How does a small protein hold on to a surface crowded with lysine and arginine? Their charged tips invite acidic partners, while their long stems and the tyrosines among them offer nonpolar contact. This is the problem posed by cytochrome C from a Campylobacterota bacterium. All structures and outcomes here are computed rather than measured, with each effect resting on how a structure prediction model rates the interface.

The target: MKKLLSLLLLVSFTLFAANYDKQLERKFKLPENFKENLSAEMFDLQSKMNQVLEGISRGKWQMLQSVADEMSQNYILKQKMSYQDKKYLKRYLPKGFIALDRYFHELAGEMAQAAKKKDAKVVLEKYQGMIKSCMECHAQYADYRFTEFKGFEIKNTIPKKFYKLPDEWR

The starting binder, with 66 residues in three helices: DEPVTIDNMTQEQDNLVDDIEELAYDIMDVEEDLAYEILDNFLVDTLTEEELKELKEILEEIKENQ

The two are predicted to dock like this:
């Protein structure tokens, strides 16, 4: 027990120190085409989230369903990638980043289903969760770009199942 | 003695990293902070094969005792 606890503390300190030093290096190790596609997706997602707001506030449920379905089905981490690209991203993207991305897009699918049923309460709940996911991901994994989240309590409890990578990533 | 890197890792080392991540997932309900630290940090480019094996043994012991 004492030896196990000591080893655990040493490993935790080593990981913390290395992660701090590797934060900039991690940014440069991601494939350039991934960084470009992610940037384009962030712009596209902002536009779609604005359209969802319009759909909610103006009762355009069919448009909202279509936009939410597109967000649920068409995103870069779901798209088929070569085995090598997946292996590289699996090692250099934090699992929490991948989990947040998967959770965001599942919420979009649930919002689309709620819009189909005209269930405004659930539409609002899923939209709120999607906004929180944007804030958490930006605050945690892009804090050098989104510095104004510092000091804000931003928590989105991701269901445990999203931390387990899909079999196609393994 | 040197950290495992993605460019030089063997299949056995890649499987070792996969096993560590799955173990972290398996213990998440009882050791939440440790699991998140493992899943959100660089194991590759950071730990040697020996350190990865030690980490795996630690996680296996935690999982067995829950």
């Amino acid at each position: 027990m004492k030896k196990l606890l000591s080893l655990l503390l040493l490993v935790s300190f080593t990981l913390f120190a290395a992660n701090y030093d590797k934060q900039l290096e991690r940014k440069f190790k991601l494939p350039e085409n991934f960084k470009e596609n992610l940037s384009a997706e962030m712009f596209d997602l902002q536009s779609k989230m604005n359209q969802v707001l319009e759909g909610i506030s103006r009762g355009k449920w069919q448009m909202l369903q279509s936009v939410a379905d597109e967000m649920s089905q068409n995103y870069i981490l779901k798209q088929k990638m070569s085995y090598q690209d997946k292996k590289y991203l699996k090692r250099y993207l934090p699992k929490g980043f991948i989990a947040l991305d998967r959770y965001f897009h599942e919420l979009a699918g649930e919002m689309a289903q709620a819009a189909k049923k005209k269930d405004a309460k659930v539409v609002l709940e899923k939209y709120q969760g999607m906004i929180k996911s944007c804030m958490e991901c930006h605050a945690q994994y892009a804090d050098y770009r989104f510095t104004e989240f510092k000091g804000f309590e931003i928590k989105n409890t991701i269901p445990k199942k999203f931390y387990k990578l899909p079999d196609e990533w393994r | 003695d040197e950290p495992v890197t993605i460019d030089n890792m063997t299949q056995e080392q890649d499987n070792l990293v996969d096993d560590i991540e799955e173990l972290a997932y398996d213990i998440m309900d009882v050791e939440e902070d440790l699991a998140y630290e493992i899943l959100d940090n660089f194991l590759v480019d950071t730990l040697t094969e020996e350190e990865l094996k030690e980490l795996k043994e630690i996680l296996e012991e935690i999982k067995e005792n829950q």

Every change is to the binder, and each mutant is built on and compared with the best design so far.

Q: What happens with leucine 34 to valine and valine 44 to alanine?

A: The mutant ranks lower. Position 34 still touches target Leu8, but loop residue 44 leaves target Arg91 for a backbone hydrogen bond to Arg26. Alanine may be too short to cover the arginine's stem.

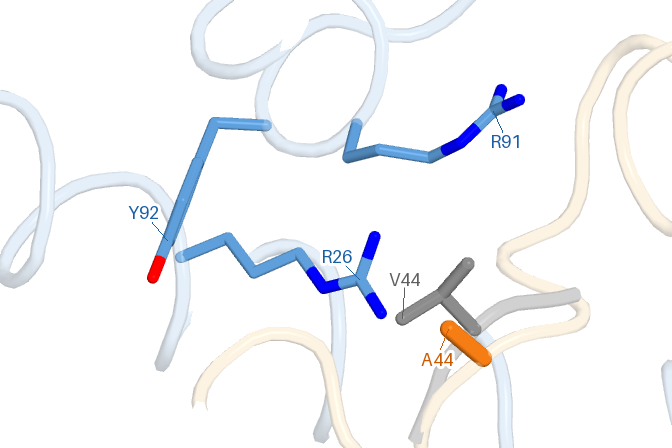
Valine 44 to alanine near target Arg26, Arg91 and Tyr92, with the old side chain gray, the new orange and target residues blue. These views use one predicted model apiece and draw its polar contacts as dashes; a bond that most other predictions lack is treated as absent in the text.

Q: What about valine 17 to glutamate, tyrosine 25 to glutamate and phenylalanine 42 to methionine?

A: This ranks lower too. The first helix's new glutamates pair with target Arg91 and Arg170, but binder Glu22 loses both its salt bridges, and position 42 keeps only target Tyr92. The added acids may merely displace existing pairings.

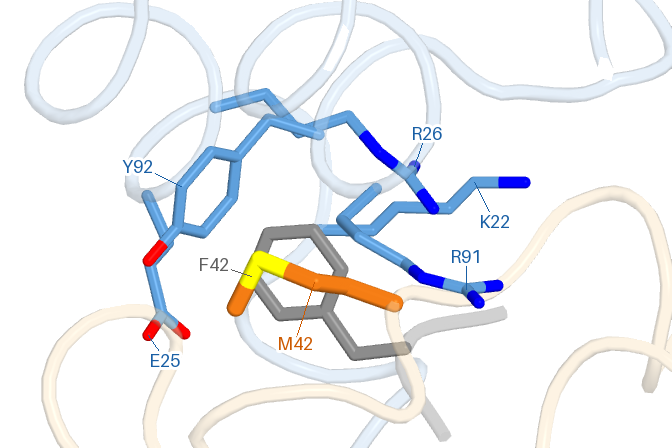
Phenylalanine 42 to methionine near target Lys22, Arg26 and Tyr92.

Q: How do asparagine 41 to serine and leucine 47 to glutamine fare?

A: They rank higher and are carried forward. Ser41, in the second helix, turns a simple contact with target Asn19 into a hydrogen bond and touches Ala18. Gln47, in the loop, trades target Leu15 for a hydrogen bond to Thr14's backbone. Either polar contact could help.

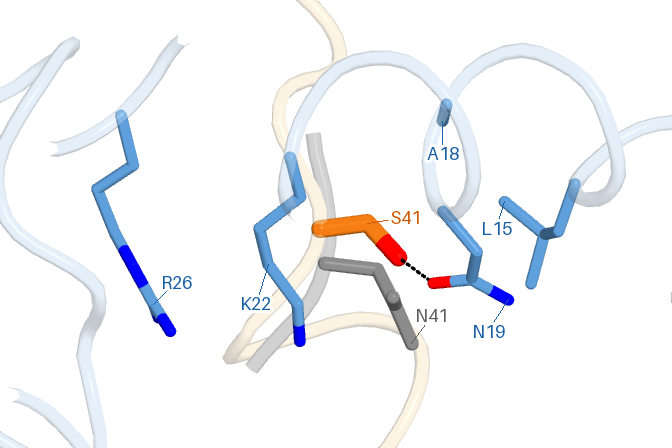
Asparagine 41 to serine near target Ala18 and Asn19.

Q: Next, valine 17 to tyrosine with leucine 43 to glycine?

A: The pair ranks lower. Tyrosine rests against target Arg91 as valine did, and glycine replaces a faint contact with target Leu15 with a backbone hydrogen bond to Asn19. Binder Phe42 and Asp45 lose their nonpolar contact with target Tyr92, perhaps because the loop loosens.

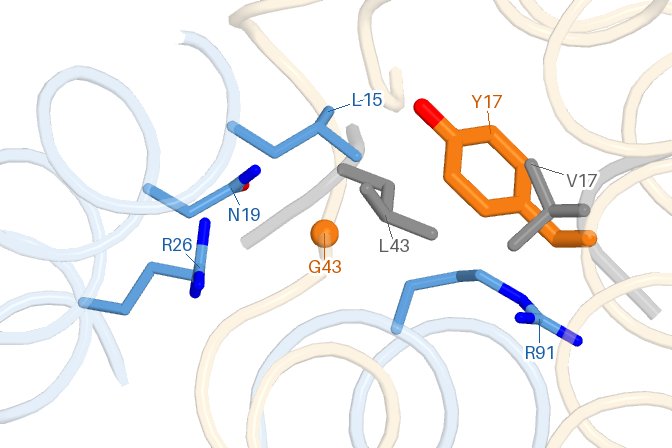
Valine 17 to tyrosine and leucine 43 to glycine near target Leu15, Asn19 and Arg91.

Q: Suppose valine 17 to tyrosine comes with glutamate 22 to aspartate?

A: The ranking holds about level. Aspartate still pairs with target Lys164 and Arg170. Tyrosine adds a hydrogen bond to target Arg91, but the binder shifts, and its Asp14 and Asp18 lose their salt bridges to that arginine.

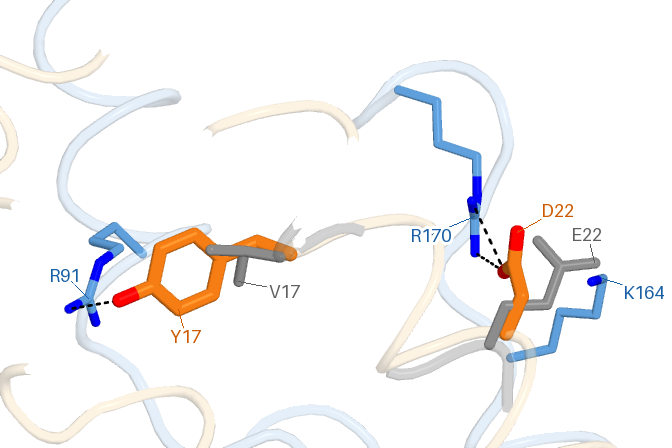
Valine 17 to tyrosine and glutamate 22 to aspartate near target Arg91, Lys164 and Arg170.

Q: What follows from tyrosine 25 to glutamate, aspartate 45 to arginine and asparagine 65 to serine?

A: The mutant ranks far lower. Position 25 gains target Arg170 but abandons Lys160 and Tyr163. Position 45 exchanges its salt bridge to target Lys29 and hydrogen bond to Tyr92 for contact with Phe28, plausibly because arginine and lysine repel. Position 65 stays outside the interface.

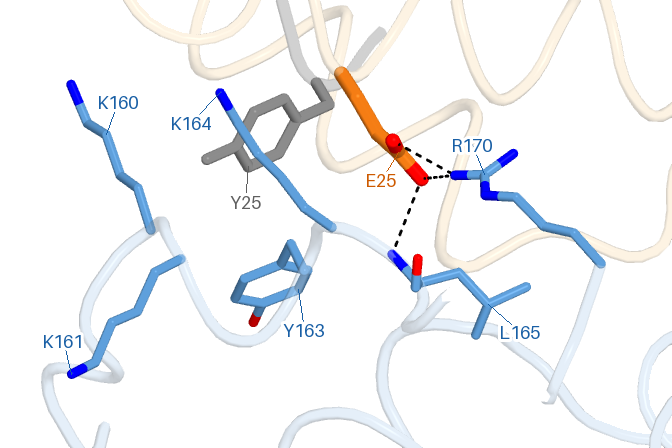
Tyrosine 25 to glutamate near target Lys160, Tyr163, Lys164 and Arg170.

Q: And aspartate 18 to proline, aspartate 29 to asparagine and phenylalanine 42 to tryptophan?

A: These rank far lower. Proline forfeits salt bridges to target Lys90 and Arg91 and may distort the first helix. Asparagine reduces the salt bridge with target Lys160 to a hydrogen bond. Tryptophan finds new neighbours, including target Phe28 and Tyr141, as the binder shifts.

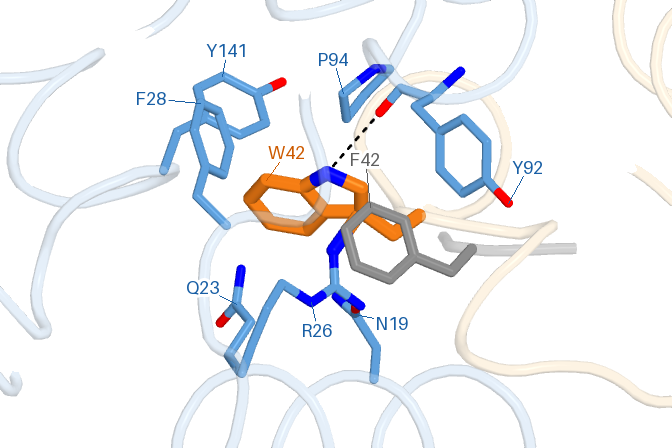
Phenylalanine 42 to tryptophan near target Phe28, Tyr92, Pro94 and Tyr141.

Q: What of glutamate 22 to aspartate with glutamate 37 to alanine?

A: They rank about the same. Aspartate preserves both salt bridges, while alanine only grazes target Leu15 and Asn19, suggesting that glutamate's fuller contact there contributes little.

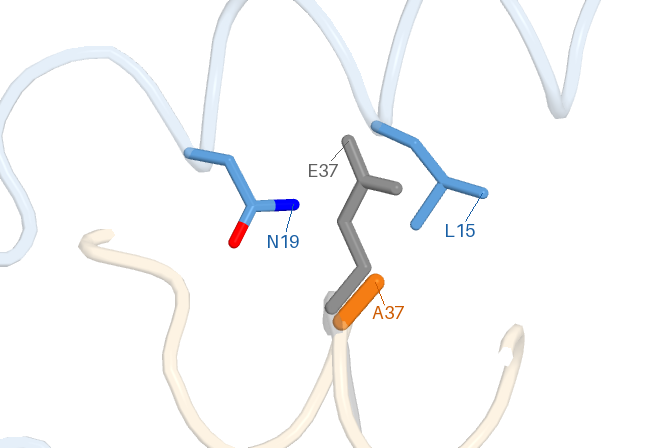
Glutamate 37 to alanine near target Leu15 and Asn19.

Q: Now glutamate 22 to aspartate, phenylalanine 42 to valine and glutamine 47 to glutamate?

A: The mutant ranks higher and becomes the best design so far. Asp22 keeps its partners. Val42 releases target Lys22 but retains Tyr92, which binder Val44 now touches too. Glu47 loses the hydrogen bond to target Thr14. The loop may sit better, though no change is isolated.

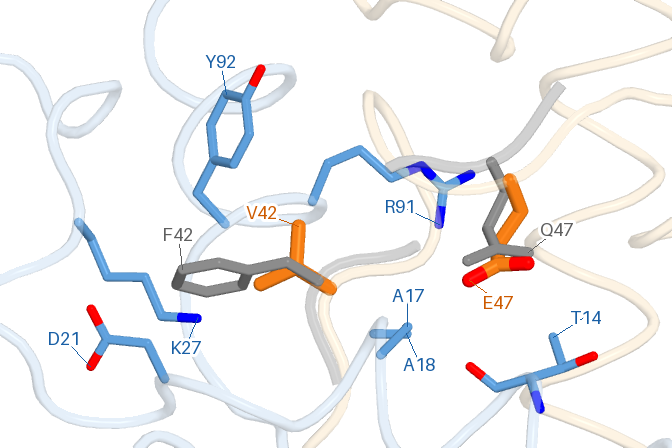
Phenylalanine 42 to valine and glutamine 47 to glutamate near target Thr14, Ala18 and Tyr92.

Q: Where do glutamate 21 to aspartate, aspartate 22 to lysine and leucine 34 to methionine lead?

A: To a lower rank. Asp21 still bridges target Arg91 and Lys95, and Met34 settles against target Leu8 and Val11. Lys22, however, loses target Lys164 and Arg170, making charge reversal the likeliest cost.

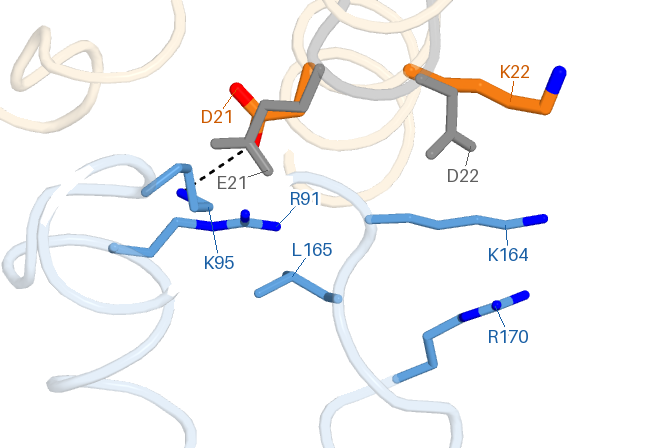
Glutamate 21 to aspartate and aspartate 22 to lysine near target Arg91, Lys95, Lys164 and Arg170.

Q: Consider aspartate 40 to phenylalanine, valine 42 to aspartate and glutamate 47 to serine?

A: Together they rank far lower. Phenylalanine cannot make aspartate's hydrogen bonds to target Tyr141 and Gly96's backbone, and neighbouring binder Leu39 loses its backbone bond to target Lys95. Position 42 leaves target Tyr92 and pairs with Arg26, while Ser47 has no lasting partner.

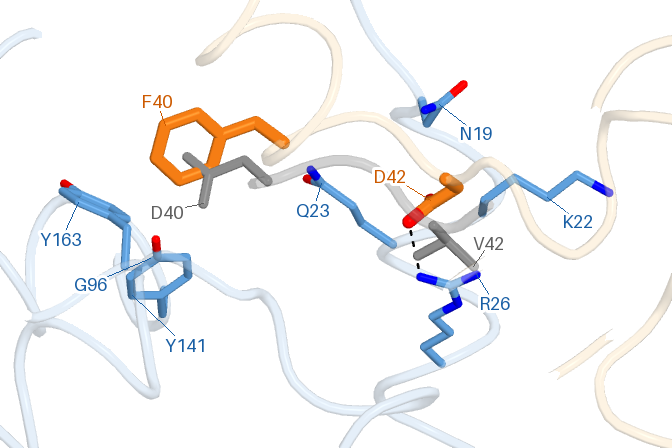
Aspartate 40 to phenylalanine and valine 42 to aspartate near target Arg26, Gly96 and Tyr141.

Q: What about valine 17 to tyrosine with glutamate 47 to glutamine?

A: This ranks lower. Tyrosine hydrogen bonds to target Arg91, while position 47 loses its faint contacts. The binder shifts and its Asp14 loses a backbone bond to Arg91, possibly to accommodate the ring.

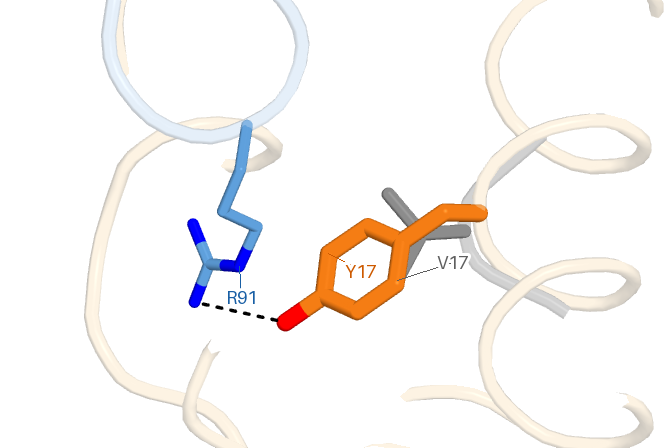
Valine 17 to tyrosine beside target Arg91.

Q: How about valine 17 to glutamine, tyrosine 25 to methionine and glutamate 54 to valine?

A: The ranking scarcely moves. Glutamine still lies against target Arg91, and position 54 remains off the interface. Methionine gives up target Lys160 but keeps Tyr163 and Lys164, so a long nonpolar chain can apparently replace the ring.

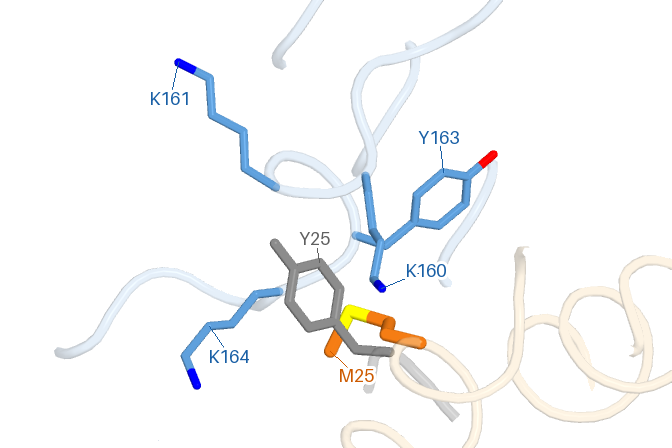
Tyrosine 25 to methionine near target Lys160, Tyr163 and Lys164.

Q: What if valine 17 to tyrosine, leucine 43 to glycine and glutamate 47 to glutamine come together?

A: They rank higher, and all are kept. Tyr17 stays on target Arg91, while the loop's light contacts move from target Thr14, Leu15 and Ala18 to Phe16, Tyr20 and Arg91. Binder Met9 gains target Arg91, and binder Ser41 gains target Tyr20.

Without glycine, the other two changes rank lower, so glycine makes the difference here, perhaps by letting the loop resettle. Yet the same three residues rank lower in the earlier binder with Glu22 and Phe42, so context matters.

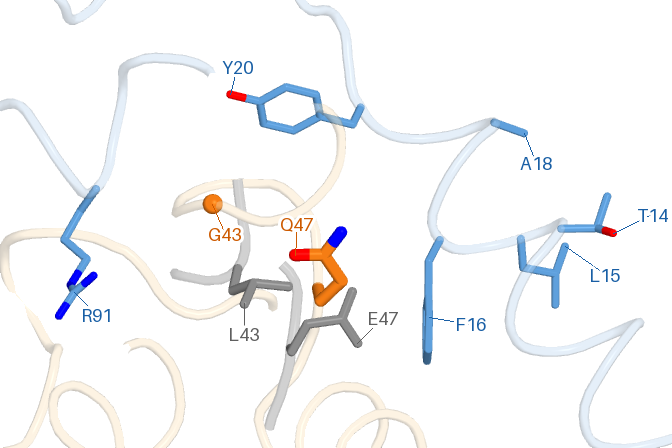
Leucine 43 to glycine and glutamate 47 to glutamine near target Phe16, Tyr20 and Arg91.

Q: Then tyrosine 17 to valine, tyrosine 36 to leucine and valine 42 to leucine?

A: The mutant ranks far lower. Positions 17 and 36 still touch target Arg91 and Tyr163 respectively, and position 42 loses only a glancing contact with target Tyr20. These contacts explain little, though binder Met9 and Val44's backbone both let go of Arg91.

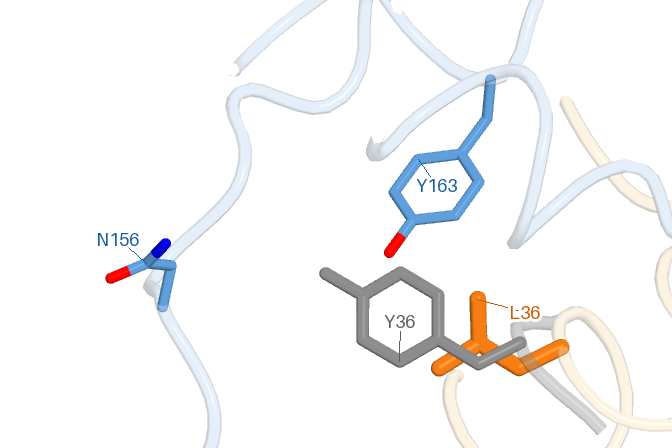
Tyrosine 36 to leucine near target Asn156 and Tyr163.

Q: What comes of aspartate 40 to tyrosine, glycine 43 to tyrosine and glutamate 61 to aspartate?

A: They rank far lower, and the binder cannot be placed reliably, so its new contacts are unknown. Beforehand, Asp40 bonds to target Gly96 and Tyr141, Gly43 brushes target Tyr20 and Arg91, and Glu61 has no partner. Crowding by the rings is one possibility.

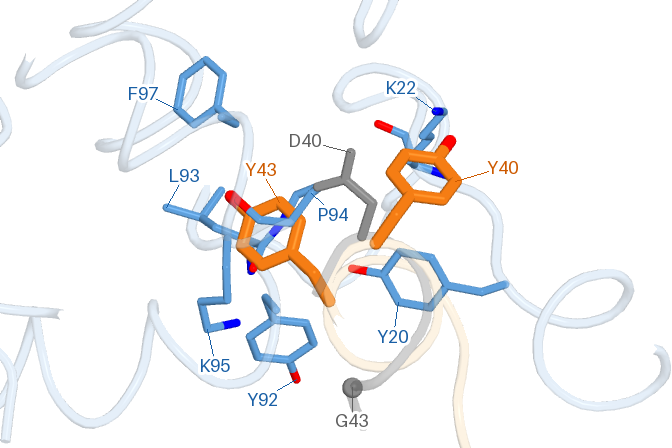
Aspartate 40 to tyrosine and glycine 43 to tyrosine, laid onto the earlier design's pose near target Tyr20, Pro94 and Lys95.

Q: And tyrosine 17 to valine, glutamate 21 to leucine and aspartate 22 to asparagine?

A: This mutant ranks far lower. Valine still touches target Arg91, but leucine cannot form salt bridges with target Arg91 and Lys95. Asparagine trades the salt bridge to target Arg170 for a hydrogen bond to Lys164. Lost charge pairing probably contributes.

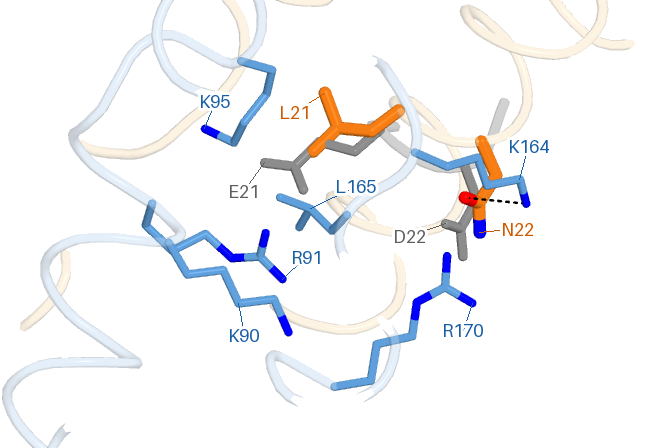
Glutamate 21 to leucine and aspartate 22 to asparagine near target Arg91, Lys95, Lys164 and Arg170.

The best design overall ranks far higher than the start and has a confidently predicted interface. It carries Tyr17, Asp22, Ser41, Val42, Gly43 and Gln47.

Its sequence: DEPVTIDNMTQEQDNLYDDIEDLAYDIMDVEEDLAYEILDSVGVDTQTEEELKELKEILEEIKENQ

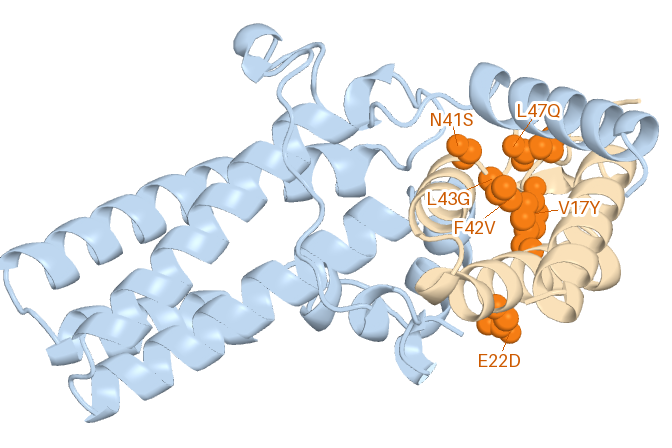
The final complex, with the target pale blue, the binder pale orange and side chains differing from the start as orange spheres.

What does this target want? Mostly from combined changes, the predictions favor an acidic first helix: binder Asp14, Asp18 and Glu21 around target Lys90, Arg91 and Lys95, an acid at 22 facing target Arg170, and Asp29 facing target Lys160. Near target Tyr163, they favor substantial nonpolar side chains, with tyrosine or methionine at binder position 25 alongside Met28, Tyr36 and Leu39.

They also favor binder Asp40 bonding to target Gly96 and Tyr141, followed by compact Ser41, Val42 and Gly43, with Val44 against target Arg91 and Tyr92, and Asp45 paired with target Lys29. Binder Tyr17 is favored only in combination with this remodelled loop. The predictions argue against neutralizing or reversing the paired acids, putting glutamate at 25, proline in the first helix, or an aromatic ring at 40.